Mutations of a helical minibinder against a G domain-containing protein from Sclerodermatineae

The target surface covered by the binder had two main parts: a helix bearing hydrophobic side chains among charged ones, and a neighboring, largely acidic patch of strands and loops. It belonged to a G domain-containing protein from Sclerodermatineae, and the 88-residue binder lay across it with two helices. All structures and binding outcomes here came from computation, not from experiment.

Target sequence: MLSMLRGFSPLKQNMSDGPAPYNKAVQVIVVFGRTGMGVSSLVNLILGREDAPYHSDIHPCTLEPTFYRTEIDGQEFEVYDFPGFRKGFSPAKLIGRLHRERGIDLVINCIRPKDGTVKGYYNAVRSAIPDRVPIVAVVTGLERHGDDMENWWLRNGGDLLGKGLKFVDHACVTTLSPEDVSYNLDLYGRRIESTRAVRDLIIRCCTRASFSFRCPSFVYYISRISCK

Starting binder sequence: METEEEEEERRRRRRRRRWLIQEAIQSIQNIIVTIKFLLEILKKLEKKVKKGKNKPKNKKKIAKYRKLLKQEMKYLNKAIKRLQKLMQ

Structure prediction before any mutation:
């Protein structure tokens, strides 16, 4: 773990013959949560395919995070699936290192209902990256939650925000696999709704985070003031 | 005529273009499948409303899935335009 984490190496990625050279226009997304909270299922929902692991779960180096290259609505992303929080282990330092090496554009905190430990894991990651990096909540496991999955946030989102969890946005979803929903049209519909909700969340929040690099308004504005 | 560096750069551009074409085709296929299921869901919900079954709830679901369908049609058009541009 120690030597493997001092610098990420994108060499020998287990991806299809996609873009080989790193591209600064590619936006970096981190998905994290407590071990067992469905982080990998959420990553698969984001990717929109069951065989996302065909790119390899983990590099040959056993403790590096797995990432996947994908396109959402014409924009290119790297989606990092970090090892989950558990007793005696925190991926927060790994996430901080990724930010220093690549720049993180969005962090997704994967949350299950009734997870009483969210604040601890949120604080660990929030402290590892600059405040300008947005953290959003994706609440999973809501496939059988009333008539509208968003009702969970209506009831509980305020409590999370009141505890100091400064999520800039959220989505309420199911991450059931296509196989799990194949015989139930209502669940299939919830999965379609969930896929769109998470992809829209990513586009809304990543686009805002990347504006400074492609939109030189801040740098341009400073140049106009300073060079006068 | 070309240097090794120029030939390598040309190969990199071809690999990237191929990957982008594959992603666009995959997006189009996925969107078409999603649209087919949304239409099937809407047909079943419309039948339930005709039978008078839970009219307010089912009409709300119909509105939701019609909105999703409109969004998917928009994304389909964007994906087709992207593929067309890549194949020029």
């Amino acid at each position: 773990m120690l030597s493997m984490l001092r610098g990420f190496s994108p060499l020998k990625q287990n991806m299809s013959d996609g873009p080989a050279p790193y591209n600064k226009a590619v936006q970096v997304i981190v998905v994290f949560g407590r071990t067992g909270m469905g982080v990998s299922s959420l990553v698969n929902l984001i990717l929109g395919r069951e065989d996302a692991p065909y790119h390899s779960d983990i590099h040959p180096c056993t403790l590096e995070p797995t990432f996947y290259r994908t396109e959402i609505d014409g924009q290119e992303f790297e989606v990092y699936d970090f090892p989950g929080f558990r007793k005696g282990f925190s991926p927060a330092k790994l996430i901080g290192r990724l930010h220093r090496e690549r720049g993180i554009d969005l962090v997704i905190n994967c949350i299950r209902p009734k997870d009483g430990t969210v604040k601890g894991y949120y604080n660990a990651v929030r402290s590892a990256i600059p405040d300008r990096v947005p953290i959003v909540a994706v609440v999973t496991g809501l496939e059988r939650h009333g008539d509208d999955m968003e009702n969970w946030w209506l009831r509980n989102g305020g409590d999370l925000l009141g505890k100091g969890l400064k999520f800039v946005d959220h989505a309420c979803v199911t991450t059931l696999s296509p196989e799990d929903v194949s015989y139930n049209l209502d669940l299939y519909g919830r999965r379609i709704e969930s896929t769109r909700a998470v992809r829209d969340l990513i586009i809304r929040c990543c686009t805002r985070a990347s504006f400074s690099f492609r939109c030189p308004s801040f740098v341009y504005y400073i140049s106009r003031i300073s060079c006068k | 005529m070309e240097t090794e560096e120029e030939e390598e750069e040309r190969r990199r551009r071809r690999r990237r273009r191929r990957w982008l074409i594959q992603e666009a085709i995959q997006s189009i296929q996925n969107i078409i499948v999603t649209i087919k299921f949304l239409l099937e869901i809407l047909k079943k919900l419309e039948k339930k409303v005709k039978k008078g079954k839970n009219k307010p709830k089912n009409k709300k679901k119909i509105a939701k899935y019609r909105k999703l369908l409109k969004q998917e049609m928009k994304y389909l058009n964007k994906a087709i335009k992207r593929l067309q541009k890549l194949m020029q």

Each variant was compared with the template, the best design up to that point, which was initially the starting binder. All mutations were in the binder.

The first variant combined R12N in helix 1 with Y75W in helix 2. R12 had no stable partner, while Y75 lay against target D73 and R196 and hydrogen-bonded to D200. The variant ranked far lower. N12 remained unengaged, and W75 kept only R196 as the binder moved. Losing the tyrosine hydroxyl may have mattered, though neither mutation was tested alone.

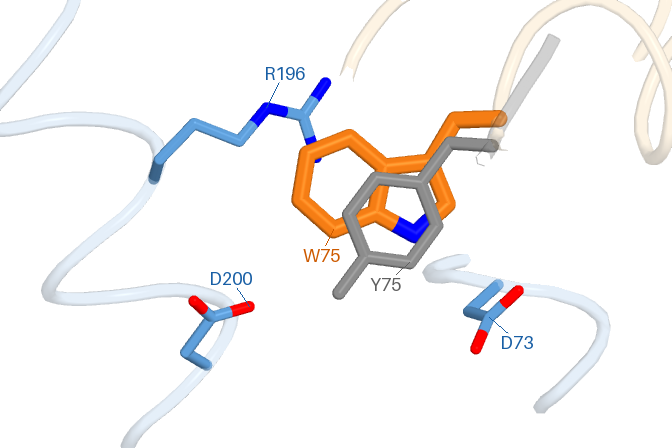
Y75W with target D73, R196 and D200, the old side chain in gray, the new in orange and target residues in blue. Throughout, dashed lines are the polar contacts of just the one model drawn; the description keeps to bonds found in a majority of the models.

W19R and S27R changed two helix 1 residues: W19 rested on target R69 and E76, and S27 grazed E71. Predicted affinity fell sharply. R19 found no lasting partner, R27 only brushed target D51, and the repositioned binder lost its R16 salt bridge to target E76. A positive charge probably suited the neighborhood of R69 poorly, but S27R may have contributed.

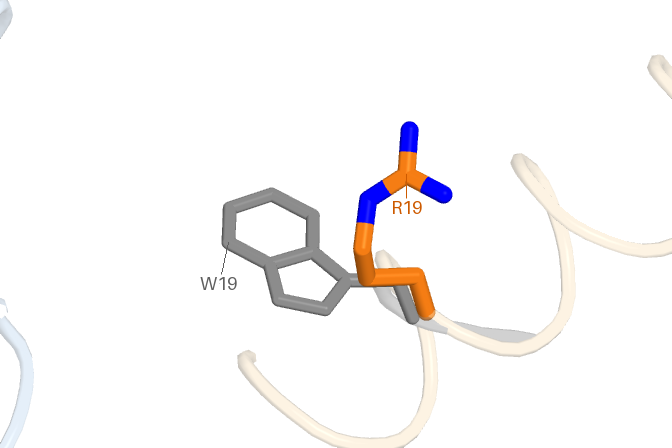
W19R, with the old binder laid onto the new pose and no target residue near enough to draw.

L20D replaced a helix 1 leucine that lay against target E76. This variant was far inferior by the score. D20 held no contact, and binder W19 also came away from E76. Repulsion between the two carboxylates was a likely cause.

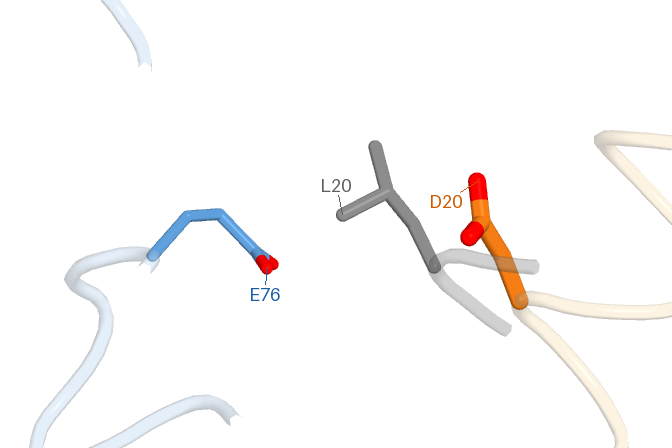
L20D with target E76.

W19S removed the ring resting on target R69 and E76, while E40Q neutralized a helix 1 residue touching target L185. The pair underperformed badly in silico. S19 was unengaged, Q40 scarcely reached L185, and binder R82 lost its salt bridge to target E71. Serine was presumably too small to stand in for tryptophan, although the two effects could not be separated.

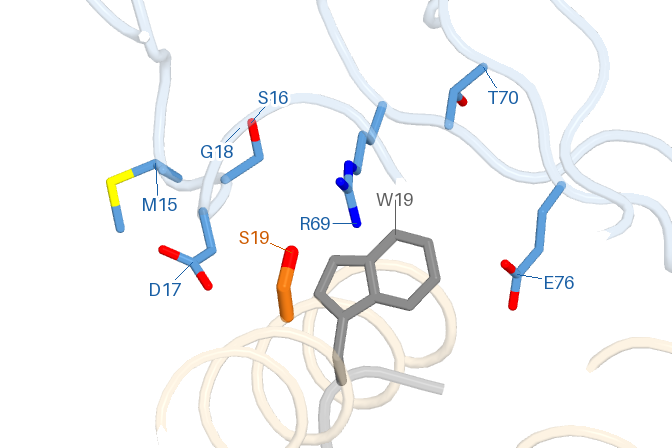
W19S with nearby target residues including R69, T70 and E76.

K44L altered a helix 1 lysine at the fringe of target L185. It ranked lower. Leucine made equally marginal contact, and the binder moved, bringing F37 onto target L185 and K61 into a salt bridge with target D186. These contacts did not explain the decline.

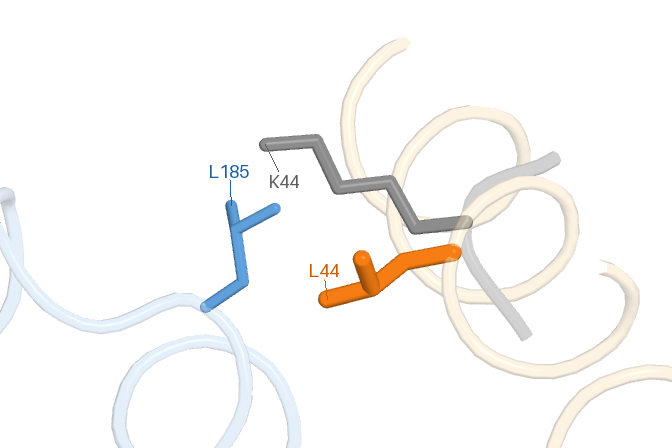
K44L with target L185.

Y65F took the hydroxyl from a helix 2 tyrosine lying over target G189. Predicted affinity dropped steeply, and the binder could not be placed reliably. The hydroxyl may have helped the ring sit among the charged residues around that glycine.

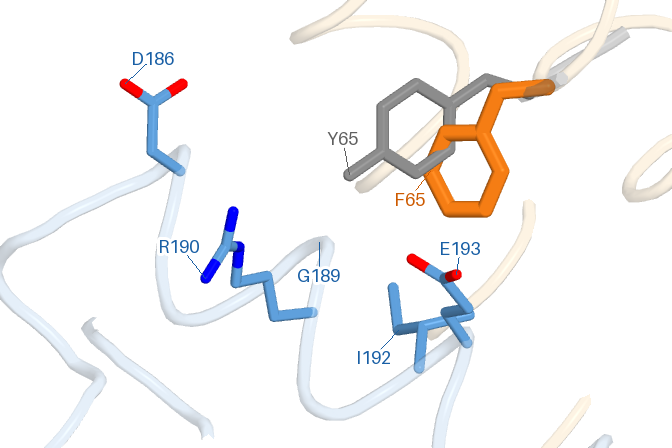
Y65F laid onto the template's pose, with target D186, G189, R190, I192 and E193.

E72K reversed the charge of a helix 2 residue salt-bridged to target R196. The variant ranked far below the template and yielded no trustworthy complex. Turning an attraction into a repulsion was the simplest explanation.

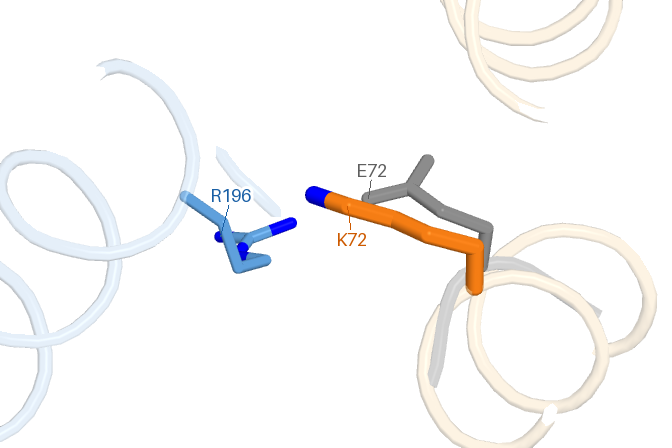
E72K laid onto the template's pose, with target R196.

W19L put a branched aliphatic side chain in place of the ring on target R69 and E76. It was much inferior by the score. L19 made no lasting contact, and the binder settled differently, losing the salt bridge from R16 to target E76. This single mutation suggested that hydrophobicity alone was insufficient at position 19.

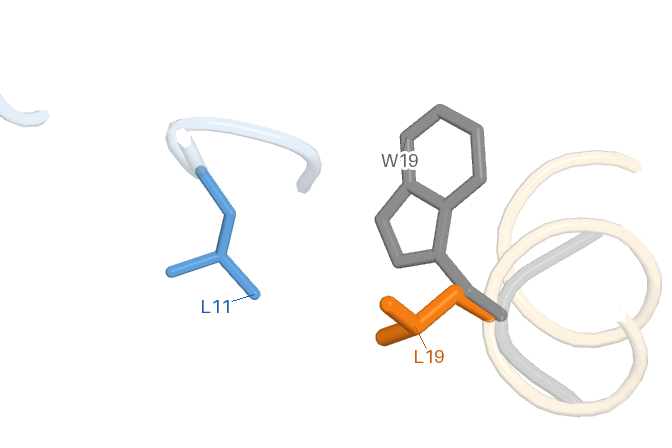
W19L with target L11, the old binder laid onto the new pose.

I41W enlarged a helix 1 residue touching target L185, and K57L removed a helix 2 lysine salt-bridged to target D147. Together they underperformed heavily in silico, leaving no dependable placement. Crowding at L185, the missing charge pair, or both could have been responsible.

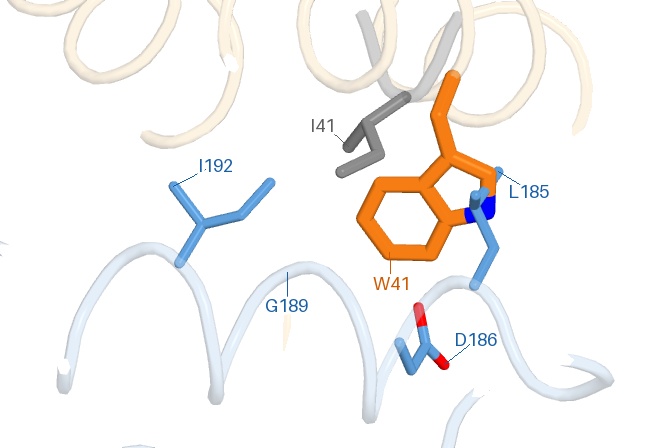
I41W laid onto the template's pose, with target L185, D186, G189 and I192.

W19Y offered a different aromatic ring where tryptophan met target R69 and E76. It ranked far lower. In the altered arrangement, Y19 only skimmed target R49 and R69. A smaller ring with a polar tip apparently could not reproduce tryptophan's packing in this template.

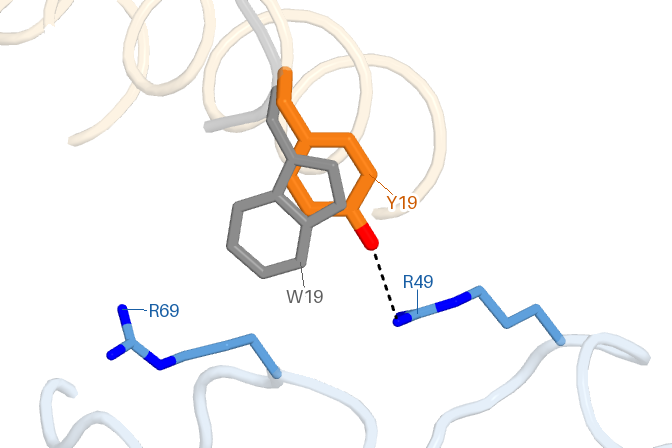
W19Y with target R49 and R69, the old binder laid onto the new pose.

R16H replaced a helix 1 arginine that formed a salt bridge with target E76 but also sat near the positive R69. Predicted affinity rose, and this variant became the template. The binder adjusted its position, with H16 both hydrogen-bonding to E76 and resting against it. A mostly neutral histidine may have kept the partnership while easing repulsion from R69, at least in this setting.

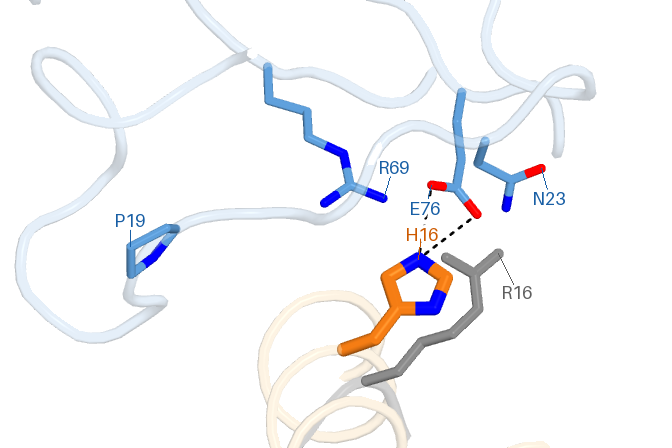
R16H with target P19, N23, R69 and E76.

S27D and T34A were then made in helix 1, where S27 had no stable contact and T34 touched target I192. The variant outperformed the template in silico, and both mutations were carried forward with H16. D27 formed a salt bridge to target R199, despite lying near the acidic E71, and A34 still touched I192. As the binder resettled, its E23 gained hydrogen bonds to target T70 and the E71 backbone, and its L68 reached I192. Binder Y65 and Y75 gave up hydrogen bonds to target E193 and R196, respectively. The new charge pair, a closer fit allowed by alanine, or both may have produced the gain.

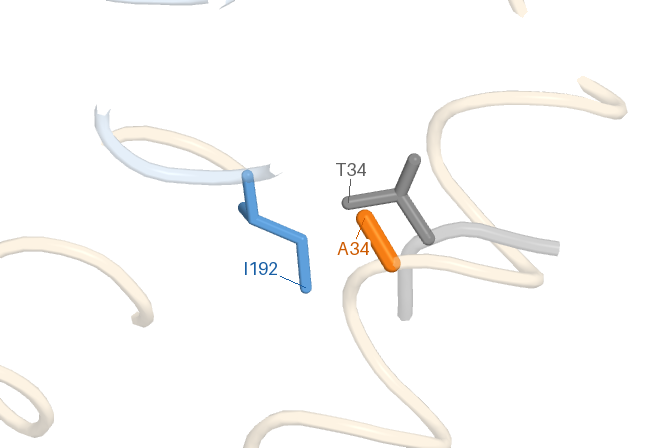
T34A with target I192.

W19F and Y75H changed a ring on each helix. W19 now lay on target R69, T70 and E76, while Y75 touched target R196 and hydrogen-bonded to D200. The variant ranked about level, and the template was kept. F19 retained R69 and T70, and H75 both touched and hydrogen-bonded to R196. Each ring seemed to preserve part of its predecessor's role, although opposing effects could have cancelled.

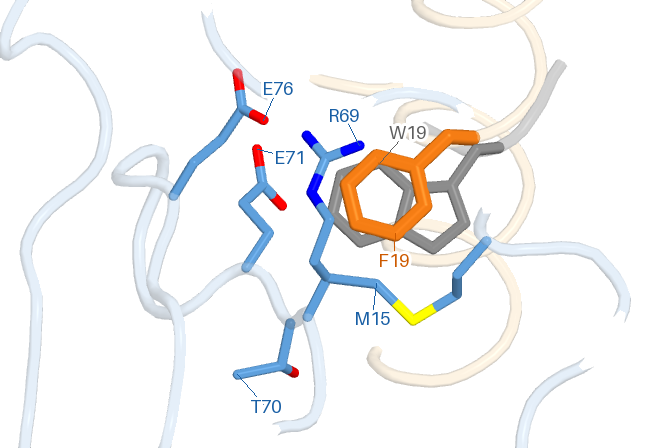
W19F with target M15, R69, T70, E71 and E76.

A34Q and I41T introduced polar side chains where helix 1 met target I192 and L185, respectively. Predicted affinity fell greatly, and no reliable arrangement emerged. Glutamine may have been too long for a site that had accepted threonine and alanine, or T41 too polar for its leucine partner.

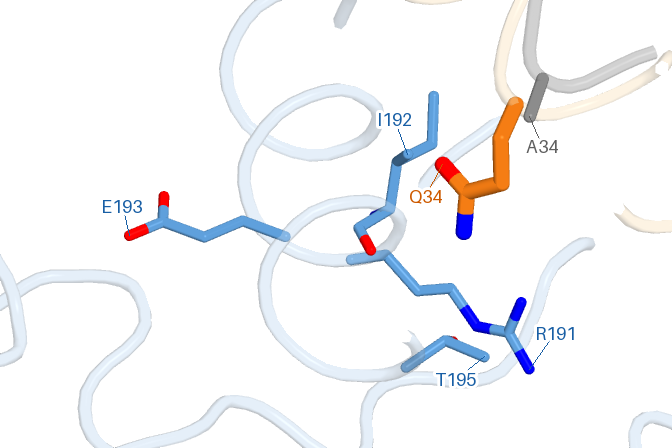
A34Q laid onto the template's pose, with target R191, I192, E193 and T195.

H16R restored arginine where histidine hydrogen-bonded to target E76, and Q71S shortened a helix 2 residue that grazed target R196 and D200. The pair was comparable by the score and was not adopted. R16 regained its salt bridge to E76, while S71 just reached R196. Histidine's earlier advantage may therefore have depended on its surroundings, or Q71S may have offset its loss.

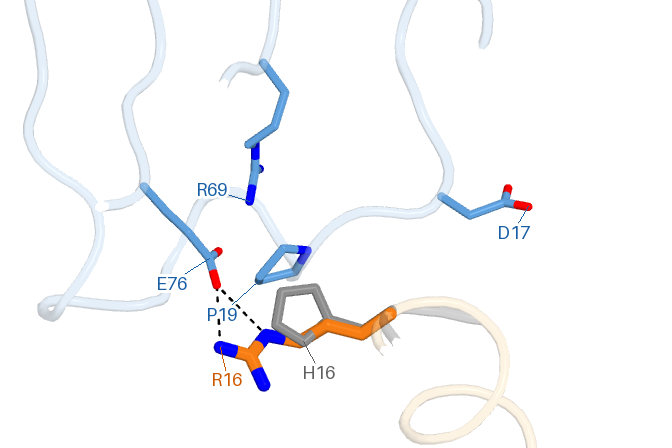
H16R with target D17, P19, R69 and E76.

W19F was also paired with I41V, trimming both the ring on target R69, T70 and E76 and the isoleucine on target L185. This variant ranked lower. F19 again kept R69 and T70, V41 still touched L185, and binder K61 gained a salt bridge to target D186. Since W19F had been tolerated alongside Y75H, thinner packing by valine was a plausible cause, but neither mutation was isolated.

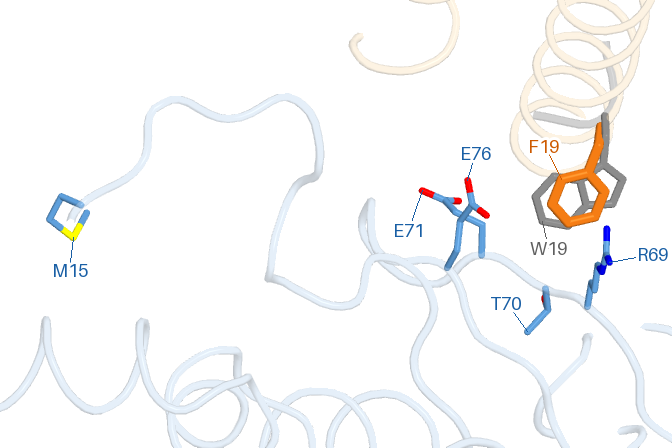
W19F in the variant carrying I41V, with target M15, R69, T70, E71 and E76.

The best design overall carried R16H, S27D and T34A. It ranked higher than the start, and its interface was predicted with confidence.

Final binder sequence: METEEEEEERRRRRRHRRWLIQEAIQDIQNIIVAIKFLLEILKKLEKKVKKGKNKPKNKKKIAKYRKLLKQEMKYLNKAIKRLQKLMQ

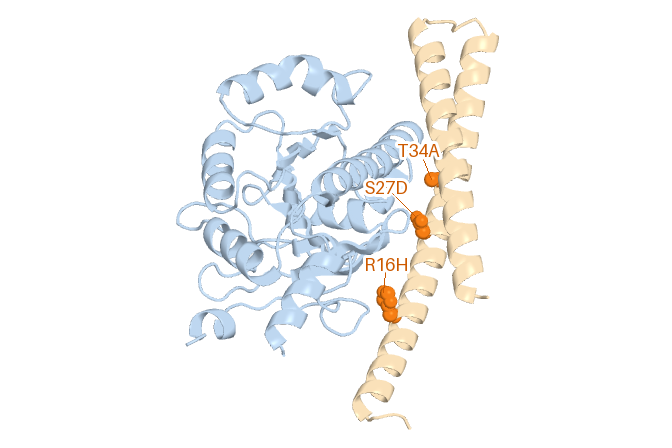
The final complex, with the target pale blue, the binder pale orange and the side chains changed by R16H, S27D and T34A as orange spheres.

Along the target's strands, the predictions favored a broad ring at binder position 19 over R69, T70 and E76, with leucine at 20 and a hydrogen-bond donor at 16 facing E76. Tryptophan was the safest ring, and phenylalanine held level in only one pairing. Histidine was preferred at 16, though arginine matched it later alongside Q71S. In the best model, binder E23 engaged target R49, T70 and E71, binder D27 paired with target R199, and binder K78 and R82 met the acidic patch around target D73.

Along the target's helix, the predictions favored a small residue at 34 and leucines at 38 and 68 against I192, with F37 and I41 covering target L185. They also favored keeping tyrosine at 65 over target G189, an acid at 72 opposite target R196, and tyrosine, or possibly histidine, at 75. The clearest changes to avoid were leucine or tyrosine at 19, aspartate at 20, phenylalanine at 65 and lysine at 72, with a smaller penalty for leucine at 44. Arginine or serine at 19, glutamine at 34, tryptophan at 75 and replacements of I41 or K57 also looked unfavorable, but that evidence came only from paired mutations.